# A nanobody on the helical face of a ROK family protein

The surface this nanobody covers belongs to a ROK family protein from Eubacteriales. It is mostly helical, with aliphatic and aromatic side chains lying beside acidic ones.

Target sequence: MEIPVYFENDANAAMLAEKKQKYPNAIYLSLNHTLGGAFCIDGKLFRGQNQKAGEFGHMILVPGGRKCYCGKSGCADAYCAASVLTQDNRQSLDVFMEKIESGDEKNLQTWNEYLDHLAVLISNLRMAYDMDIILGGDVGGVLSDYMIPLGEKVMAYNGFEHDVSYLKNCTYKKEASAVGAAKYFFTKHMVEL

Starting nanobody: QVQLVESGGGLVRPGGSLRLSCAASGSGFFTILMGWYRQAPGKQRELVARIRYSGITKYADSVKGRFTISRDNAKNAVYLQMNSLKPEDTAVYYCNALVFRGLPRVYWGQGTQVTVSS

Predicted complex (target, then binder):
Amino acid sequence: MEIPVYFENDANAAMLAEKKQKYPNAIYLSLNHTLGGAFCIDGKLFRGQNQKAGEFGHMILVPGGRKCYCGKSGCADAYCAASVLTQDNRQSLDVFMEKIESGDEKNLQTWNEYLDHLAVLISNLRMAYDMDIILGGDVGGVLSDYMIPLGEKVMAYNGFEHDVSYLKNCTYKKEASAVGAAKYFFTKHMVEL
Amino acid sequence: QVQLVESGGGLVRPGGSLRLSCAASGSGFFTILMGWYRQAPGKQRELVARIRYSGITKYADSVKGRFTISRDNAKNAVYLQMNSLKPEDTAVYYCNALVFRGLPRVYWGQGTQVTVSS
Repeated sequence: MEIPVYFENDANAAMLAEKKQKYPNAIYLSLNHTLGGAFCIDGKLFRGQNQKAGEFGHMILVPGGRKCYCGKSGCADAYCAASVLTQDNRQSLDVFMEKIESGDEKNLQTWNEYLDHLAVLISNLRMAYDMDIILGGDVGGVLSDYMIPLGEKVMAYNGFEHDVSYLKNCTYKKEASAVGAAKYFFTKHMVEL
Repeated sequence: QVQLVESGGGLVRPGGSLRLSCAASGSGFFTILMGWYRQAPGKQRELVARIRYSGITKYADSVKGRFTISRDNAKNAVYLQMNSLKPEDTAVYYCNALVFRGLPRVYWGQGTQVTVSS
């Protein structure tokens, strides 16, 4: 019997199935080393015709922009993945956050630009799908105090809605504290719900 | 523009208490993070305590259990209650705040002297 060849996608589907009742119509963004995504409609994971639904990280966000590891330029991944902040693991996210919180001007500018690109991505997905948008992963774990300025940026791009009640932050720390040794697996392979 | 003004410093005997206050001038801004740092003569500025808008706090190990940070979001103010003061707490204490209003910036106060001496 063949072992499943869609191991990472199957892990996402299994974990989302446990949480689909809470957010039955949502787009899940995993803000980890790479940008991942999932797409849930009426409590069911939407996979698409070729199992490629939720590849939001490779949507072109900035035509002619930063090079992506996939070979294209301007992918959302090149702007909104945690690796933008950690400089491909040259520093931890915690160190990055300490630098911005101590007032380092260059890192504050990097964080502001990250949030602006993330706001563009969120606005685009909201306009396209009219769904709740759930932020998770490593960056989701540090976004709780920044949701107000992020929300203001999103509303600047979305003139049709007067709030961001559809924008949720689902931190992996809640899941990690319940499942200690498995938290890195969840962060890497799941939108934390 | 946002300005931070500290008060409440002074001279106190070991074991005594002081309460530092810092108010941000102006309105129409959102402070993500407010905190207290200190700098003793010949030493680098170090974090003492910080508090997020949500109320989540962080303390330096050297002050845990003795110092309490709090904030009043309506007044844009942050406070540091310092109990059981020791001579090694002698320093200039600086307030700071991380503000998002368009571009993010950290603002610093001018500092207030705390001296713990017999």

Residues are numbered sequentially along each chain, without an antibody numbering scheme. All structures and effects on binding come from computational prediction, not from measurement. Each step mutates the template, the best design up to that point.

## CDR1 and its neighbors

The first step, I32P, is predicted to stabilize binding. In CDR1, Ile32 rests against the target's Asp145, Tyr146 and Pro149, whereas proline touches only Tyr146. A compact residue may fit this helix more comfortably than a branched one, despite covering less of it. The mutation enters the template.

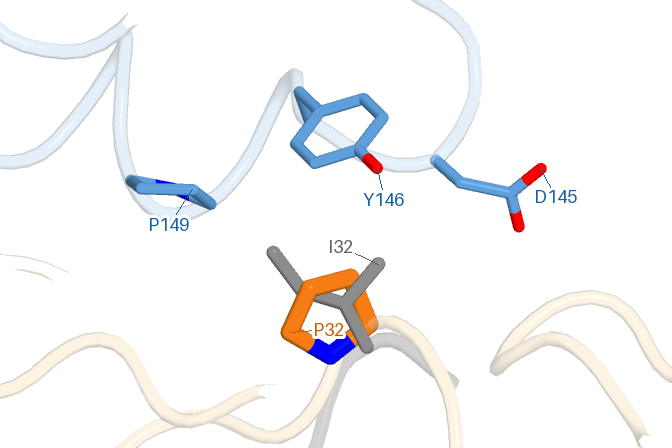
I32P beside the target's Asp145, Tyr146 and Pro149, with the old side chain gray, the new one orange and target residues blue. Only one of the repeated predictions is pictured each time, with dashes for its possible hydrogen bonds; only those that persist from model to model count as bonds in the text.

Together, F30V, S54P and V106T may render the binder far less potent. Valine at position 30 keeps the phenylalanine's contact with the target's Ile148 but misses Pro149. Proline, which has neither a hydroxyl nor a backbone NH, loses the hydrogen bonds from Ser54 to the target's Asp145. Thr106 meets the target's Gly103 as valine does. Either loss could matter, and the template stays.

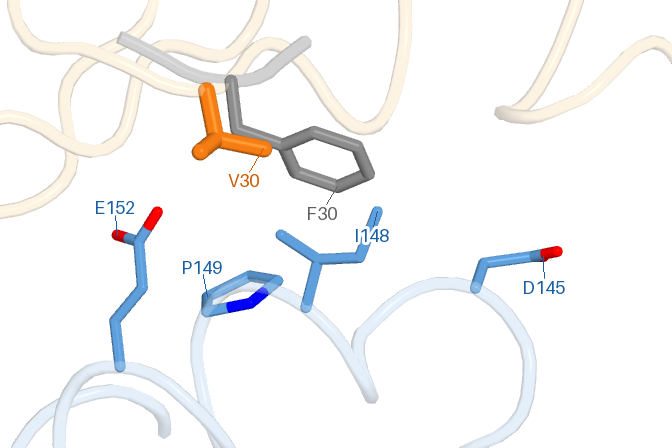
F30V with the target's Asp145, Ile148, Pro149 and Glu152.

The L98G variant is predicted to perform far worse than the template. Leu98 in CDR3 lies against the target's Leu108 and Tyr146, and with glycine the complex cannot be modelled reliably. Removing the side chain probably leaves a hydrophobic gap and loosens the loop.

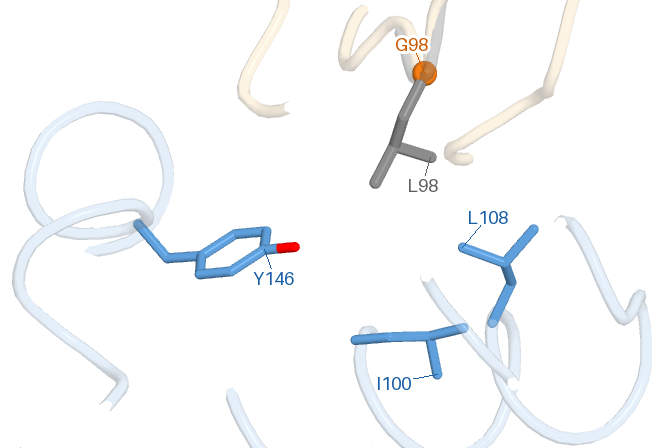
L98G with the target's Ile100, Leu108 and Tyr146.

Once L33V is made, the predicted interaction is strengthened. Leucine and valine both touch the target's Glu101, and the binder's Val106 now also reaches the target's Ser102. The shorter side chain may let the surfaces settle closer together. Val33 is carried forward.

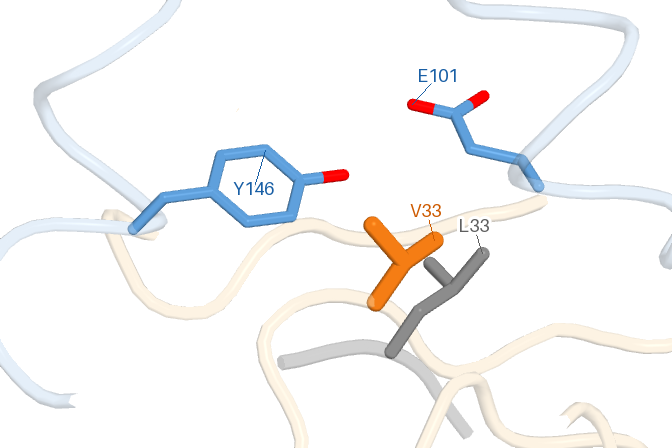
L33V with the target's Glu101 and Tyr146.

## The acidic residues and the aromatic patch

R50N, S54Y and L98Y, placed in the template, shift computed binding very unfavorably. The salt bridge from Arg50 to the target's Glu101 becomes a neutral hydrogen bond, and Tyr54 only grazes Asp145, which serine holds by hydrogen bonding. Tyr98 adds contact with the target's Leu108 and a hydrogen bond to Trp111, but the binder's Phe100 leaves Leu115 and Tyr146. Weaker polar pairing and crowding are both plausible causes.

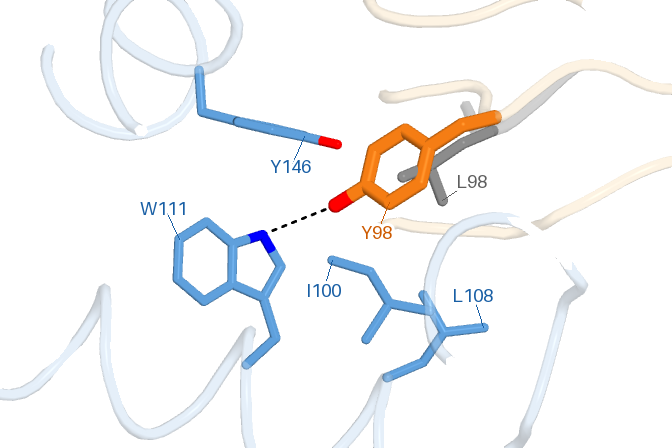
L98Y with the target's Ile100, Leu108, Trp111 and Tyr146.

In the model, L103T seems to leave complex formation essentially unaffected. Either side chain at this CDR3 position only brushes the target's Asn112, so little is there to gain or lose. The template keeps leucine at this step.

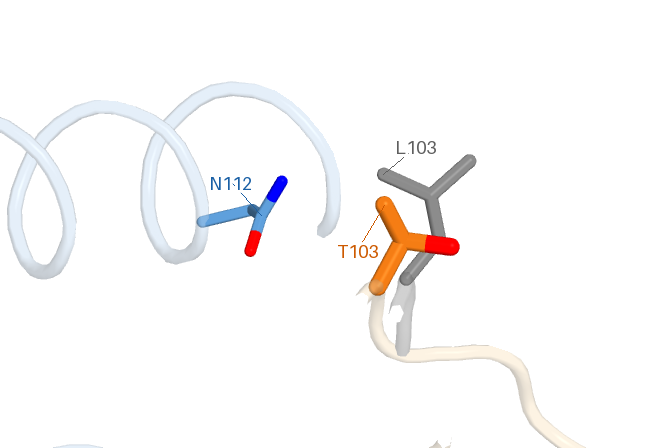
L103T beside the target's Asn112.

The combination of T31V, P32A and L103T is predicted to be stabilizing. Position 31 makes no lasting target contact before or after. Ala32 keeps the target's Tyr146 but gives up Asp145, which proline touches in the current template, and Thr103 settles against Asn112. The framework's Tyr37 replaces Val106 at the target's Ser102, while Leu98 gains the target's Ile100. Since L103T alone is neutral, the CDR1 mutations probably contribute, although their shares are unknown. All three join the template.

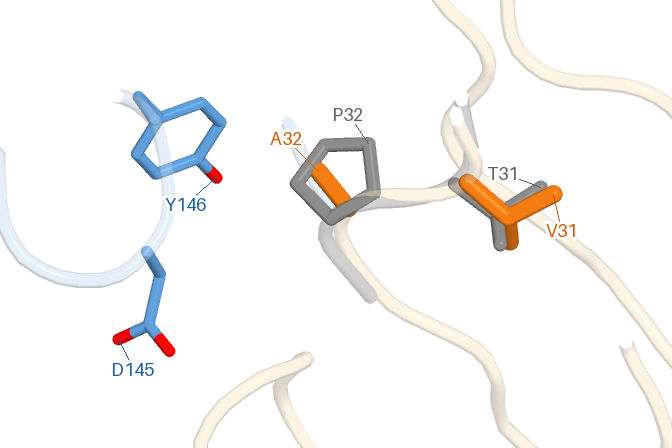
P32A and T31V with the target's Asp145 and Tyr146.

P104F may leave the binder about as potent as the template. Pro104 sits on the target's Leu108 and Asn112. Phenylalanine instead spreads over Trp111, Leu115, Tyr146 and Pro149, with a backbone hydrogen bond to Asn112. The binder's Phe100 moves off Leu115 and Tyr146 toward the target's Glu152 and Lys153. One ring apparently substitutes for another, and proline is retained.

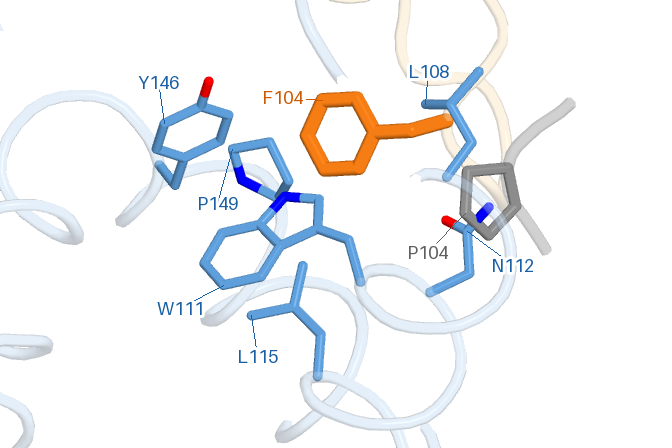
P104F with the target's Leu108, Trp111, Asn112, Leu115, Tyr146 and Pro149.

A variant carrying F30Y, R50L and F100Y is expected to perform worse than the template. Tyr30 preserves the packing on the target's Ile148 and Pro149 and adds a hydrogen bond to the Asp145 backbone. Tyr100 gains a hydrogen bond to the target's Trp111 but loses Leu115. Leu50 cannot form arginine's salt bridge and scarcely reaches the target's Glu101. The new hydrogen bonds do not appear to repay these losses.

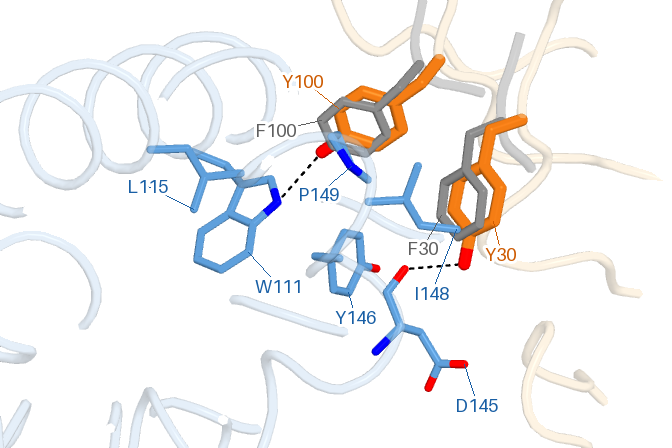
F100Y and F30Y with the target's Trp111, Leu115, Asp145, Tyr146, Ile148 and Pro149.

## CDR2 at the edge of the site

With S54A, the predicted interaction is preserved at about the template's level. Alanine loses the side-chain hydrogen bond to the target's Asp145 but keeps the backbone one, and the binder's Tyr53 gains contact with that aspartate. The hydroxyl therefore looks dispensable, though the template keeps serine.

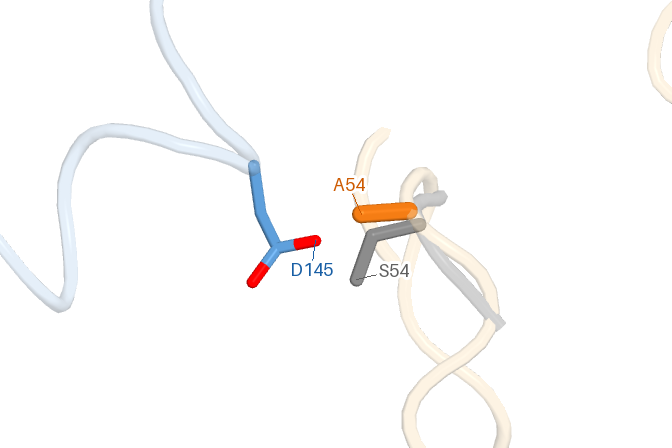
S54A beside the target's Asp145.

Introducing R52I, Y53F and F100Y shifts modelled binding sharply for the worse. Ile52 touches the target's Glu101 and Asp145 but lacks arginine's salt bridge to Glu101. Phe53 only skims Ile148, where tyrosine packs, and Tyr100 again trades Leu115 for a hydrogen bond to Trp111. The binder's Asn96 also loses its hydrogen bond to the Glu101 backbone. A hydrocarbon between carboxylates is a likely liability, but this step does not isolate it.

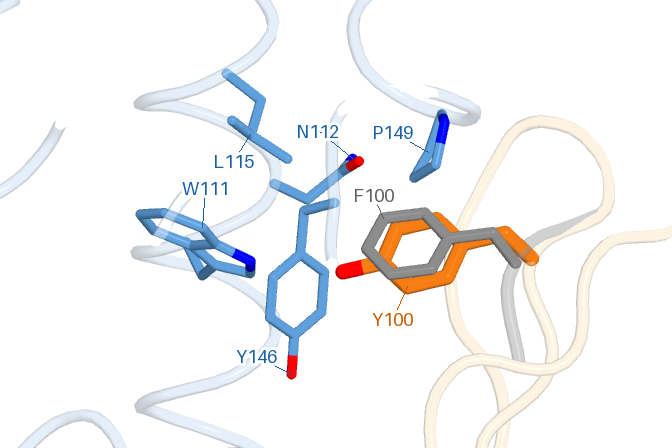
F100Y with the target's Trp111, Asn112, Leu115, Tyr146 and Pro149.

## CDR3 across the helices

L98F seems to strongly disfavor the predicted complex. The ring keeps leucine's contacts with the target's Ile100 and Tyr146 and adds Leu108 and Trp111, so lost packing does not explain the result. Taken with the glycine and tyrosine variants, it suggests a space suited to leucine's size and shape.

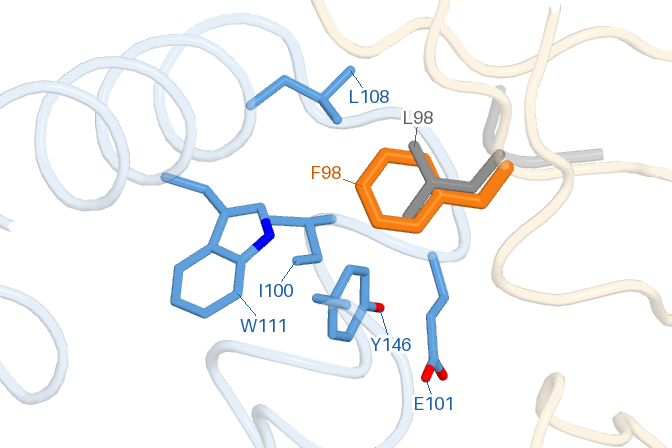
L98F with the target's Ile100, Glu101, Leu108, Trp111 and Tyr146.

For Y53R, L98K and V106L together, the prediction is severe destabilization. The original residues lie against the target's Ile148, its Ile100 and Tyr146, and its Gly103, respectively. The variant yields no dependable binding arrangement, so new contacts cannot be described. A lysine charge in leucine's hydrophobic seat is a reasonable suspect, though the other mutations may contribute.

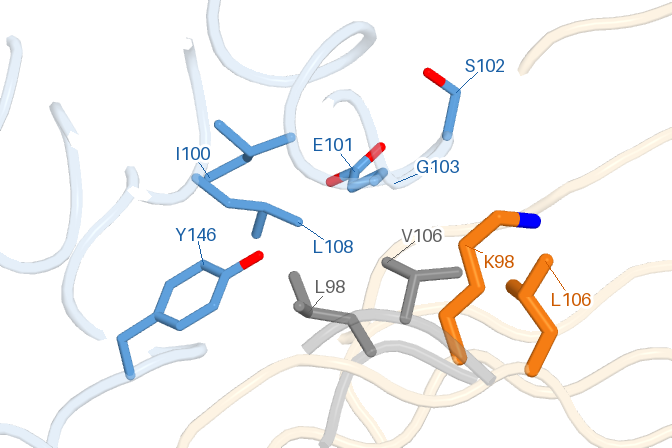
L98K and V106L with the target's Ile100, Glu101, Ser102, Gly103, Leu108 and Tyr146.

N96R may make the binder less potent. Asn96 forms a hydrogen bond to the backbone of the target's Glu101, and arginine extends this bonding to Ser102. However, the binder's Tyr37, Leu98 and Val106 lose the target's Ser102, Tyr146 and Gly103, respectively. The long side chain seems to make room at its neighbors' expense.

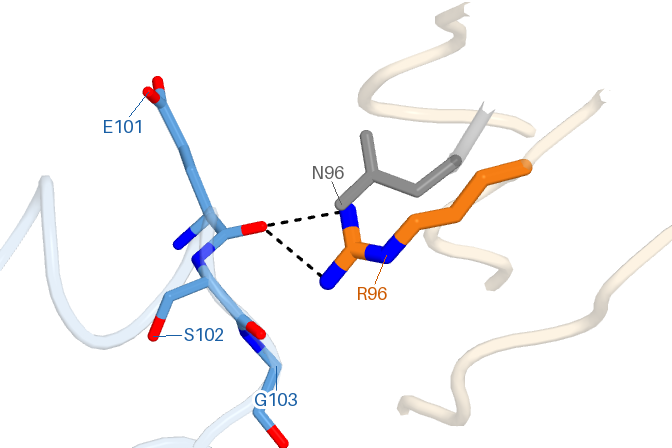
N96R with the target's Glu101, Ser102 and Gly103.

The P104Q variant performs worse than the template in the prediction. Glutamine gives up proline's contact with the target's Leu108, lies against Trp111, Asn112 and Tyr146, and forms a backbone hydrogen bond to Asn112. As with P104F, the binder's Phe100 is displaced from Leu115 and Tyr146. A polar amide is presumably a poorer replacement on this patch than another ring.

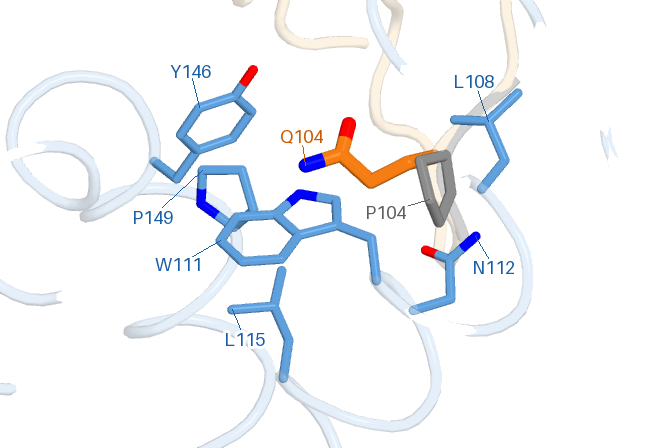
P104Q with the target's Leu108, Trp111, Asn112, Leu115, Tyr146 and Pro149.

## Around the target's Ile148

Once Y53H is made, the computed interaction is roughly unchanged. Tyrosine leans on the target's Ile148, while histidine makes only glancing contact with Asp145. This packing appears to contribute little, and the template keeps Tyr53.

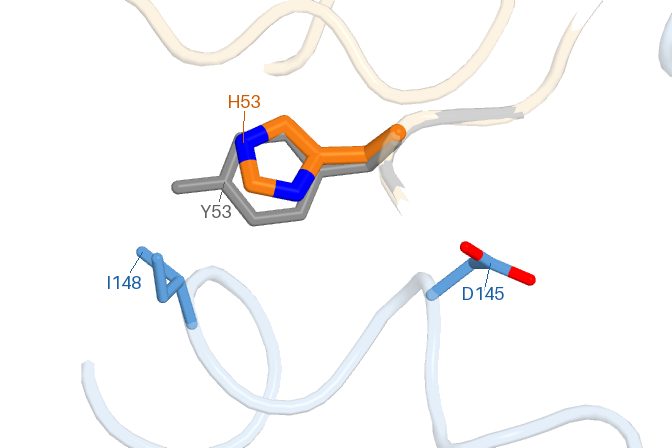
Y53H with the target's Asp145 and Ile148.

F30P shifts predicted binding unfavorably. Like valine at this position, proline keeps the target's Ile148 but loses Pro149. The binder's Phe29 moves onto Ile148, Pro149 and Glu152, while Tyr37 and Thr103 lose the target's Ser102 and Asn112. The neighboring ring apparently cannot fully stand in for Phe30.

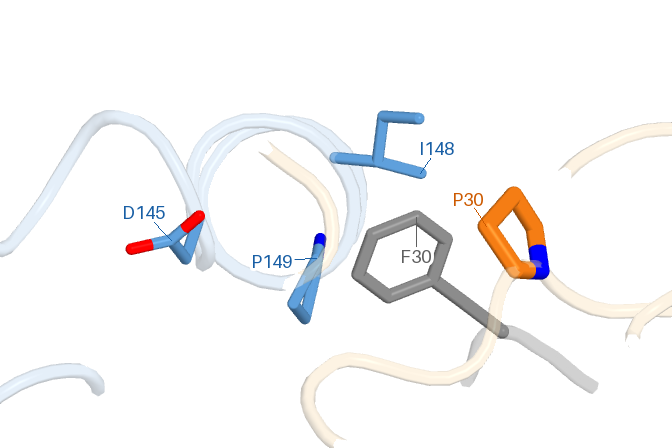
F30P with the target's Asp145, Ile148 and Pro149.

## The interface as a whole

The best design carries T31V, I32A, L33V and L103T relative to the starting nanobody. Its predicted binding is far better, and its interface is modelled with confidence.

Final nanobody: QVQLVESGGGLVRPGGSLRLSCAASGSGFFVAVMGWYRQAPGKQRELVARIRYSGITKYADSVKGRFTISRDNAKNAVYLQMNSLKPEDTAVYYCNALVFRGTPRVYWGQGTQVTVSS

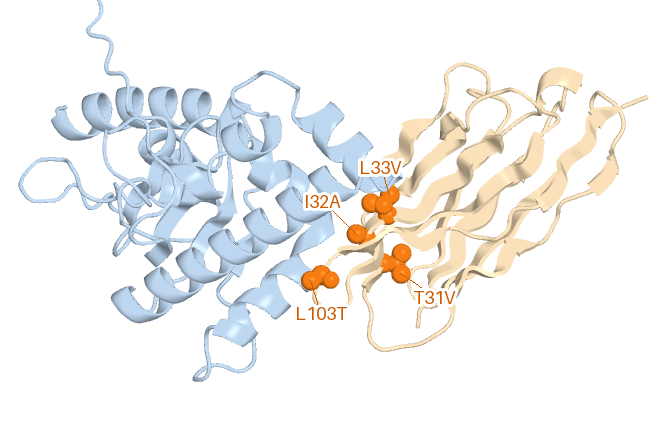
The final complex, with the target pale blue, the binder pale orange and side chains that differ from the start as orange spheres.

The predictions favor a hydrophobic core built from the binder's Leu98, against the target's Ile100 and Tyr146, and its Phe100, against Leu115, Tyr146 and Pro149. A ring at binder position 30 extends this cover over Ile148 and Pro149. Around the core, they favor Arg50 and Arg52 paired with the target's Glu101, although these arginines and Phe100 are only ever replaced alongside other mutations. Lys58 adds a salt bridge to the target's Glu98, untested by mutation.

Compact side chains are preferred at binder positions 32 and 33, and asparagine is preferred to arginine at 96. Position 54 accepts serine or alanine, both of which keep the backbone hydrogen bond to the target's Asp145. Positions 53 and 103 tolerate some variation, and 104 accepts proline or phenylalanine.

The modelled results argue against emptying or enlarging position 98, shrinking position 30, removing positive charge near the target's Glu101, or placing glutamine at 104. On this surface, they favor a fit that leaves neighboring side chains in place over extra contacts won by bulk.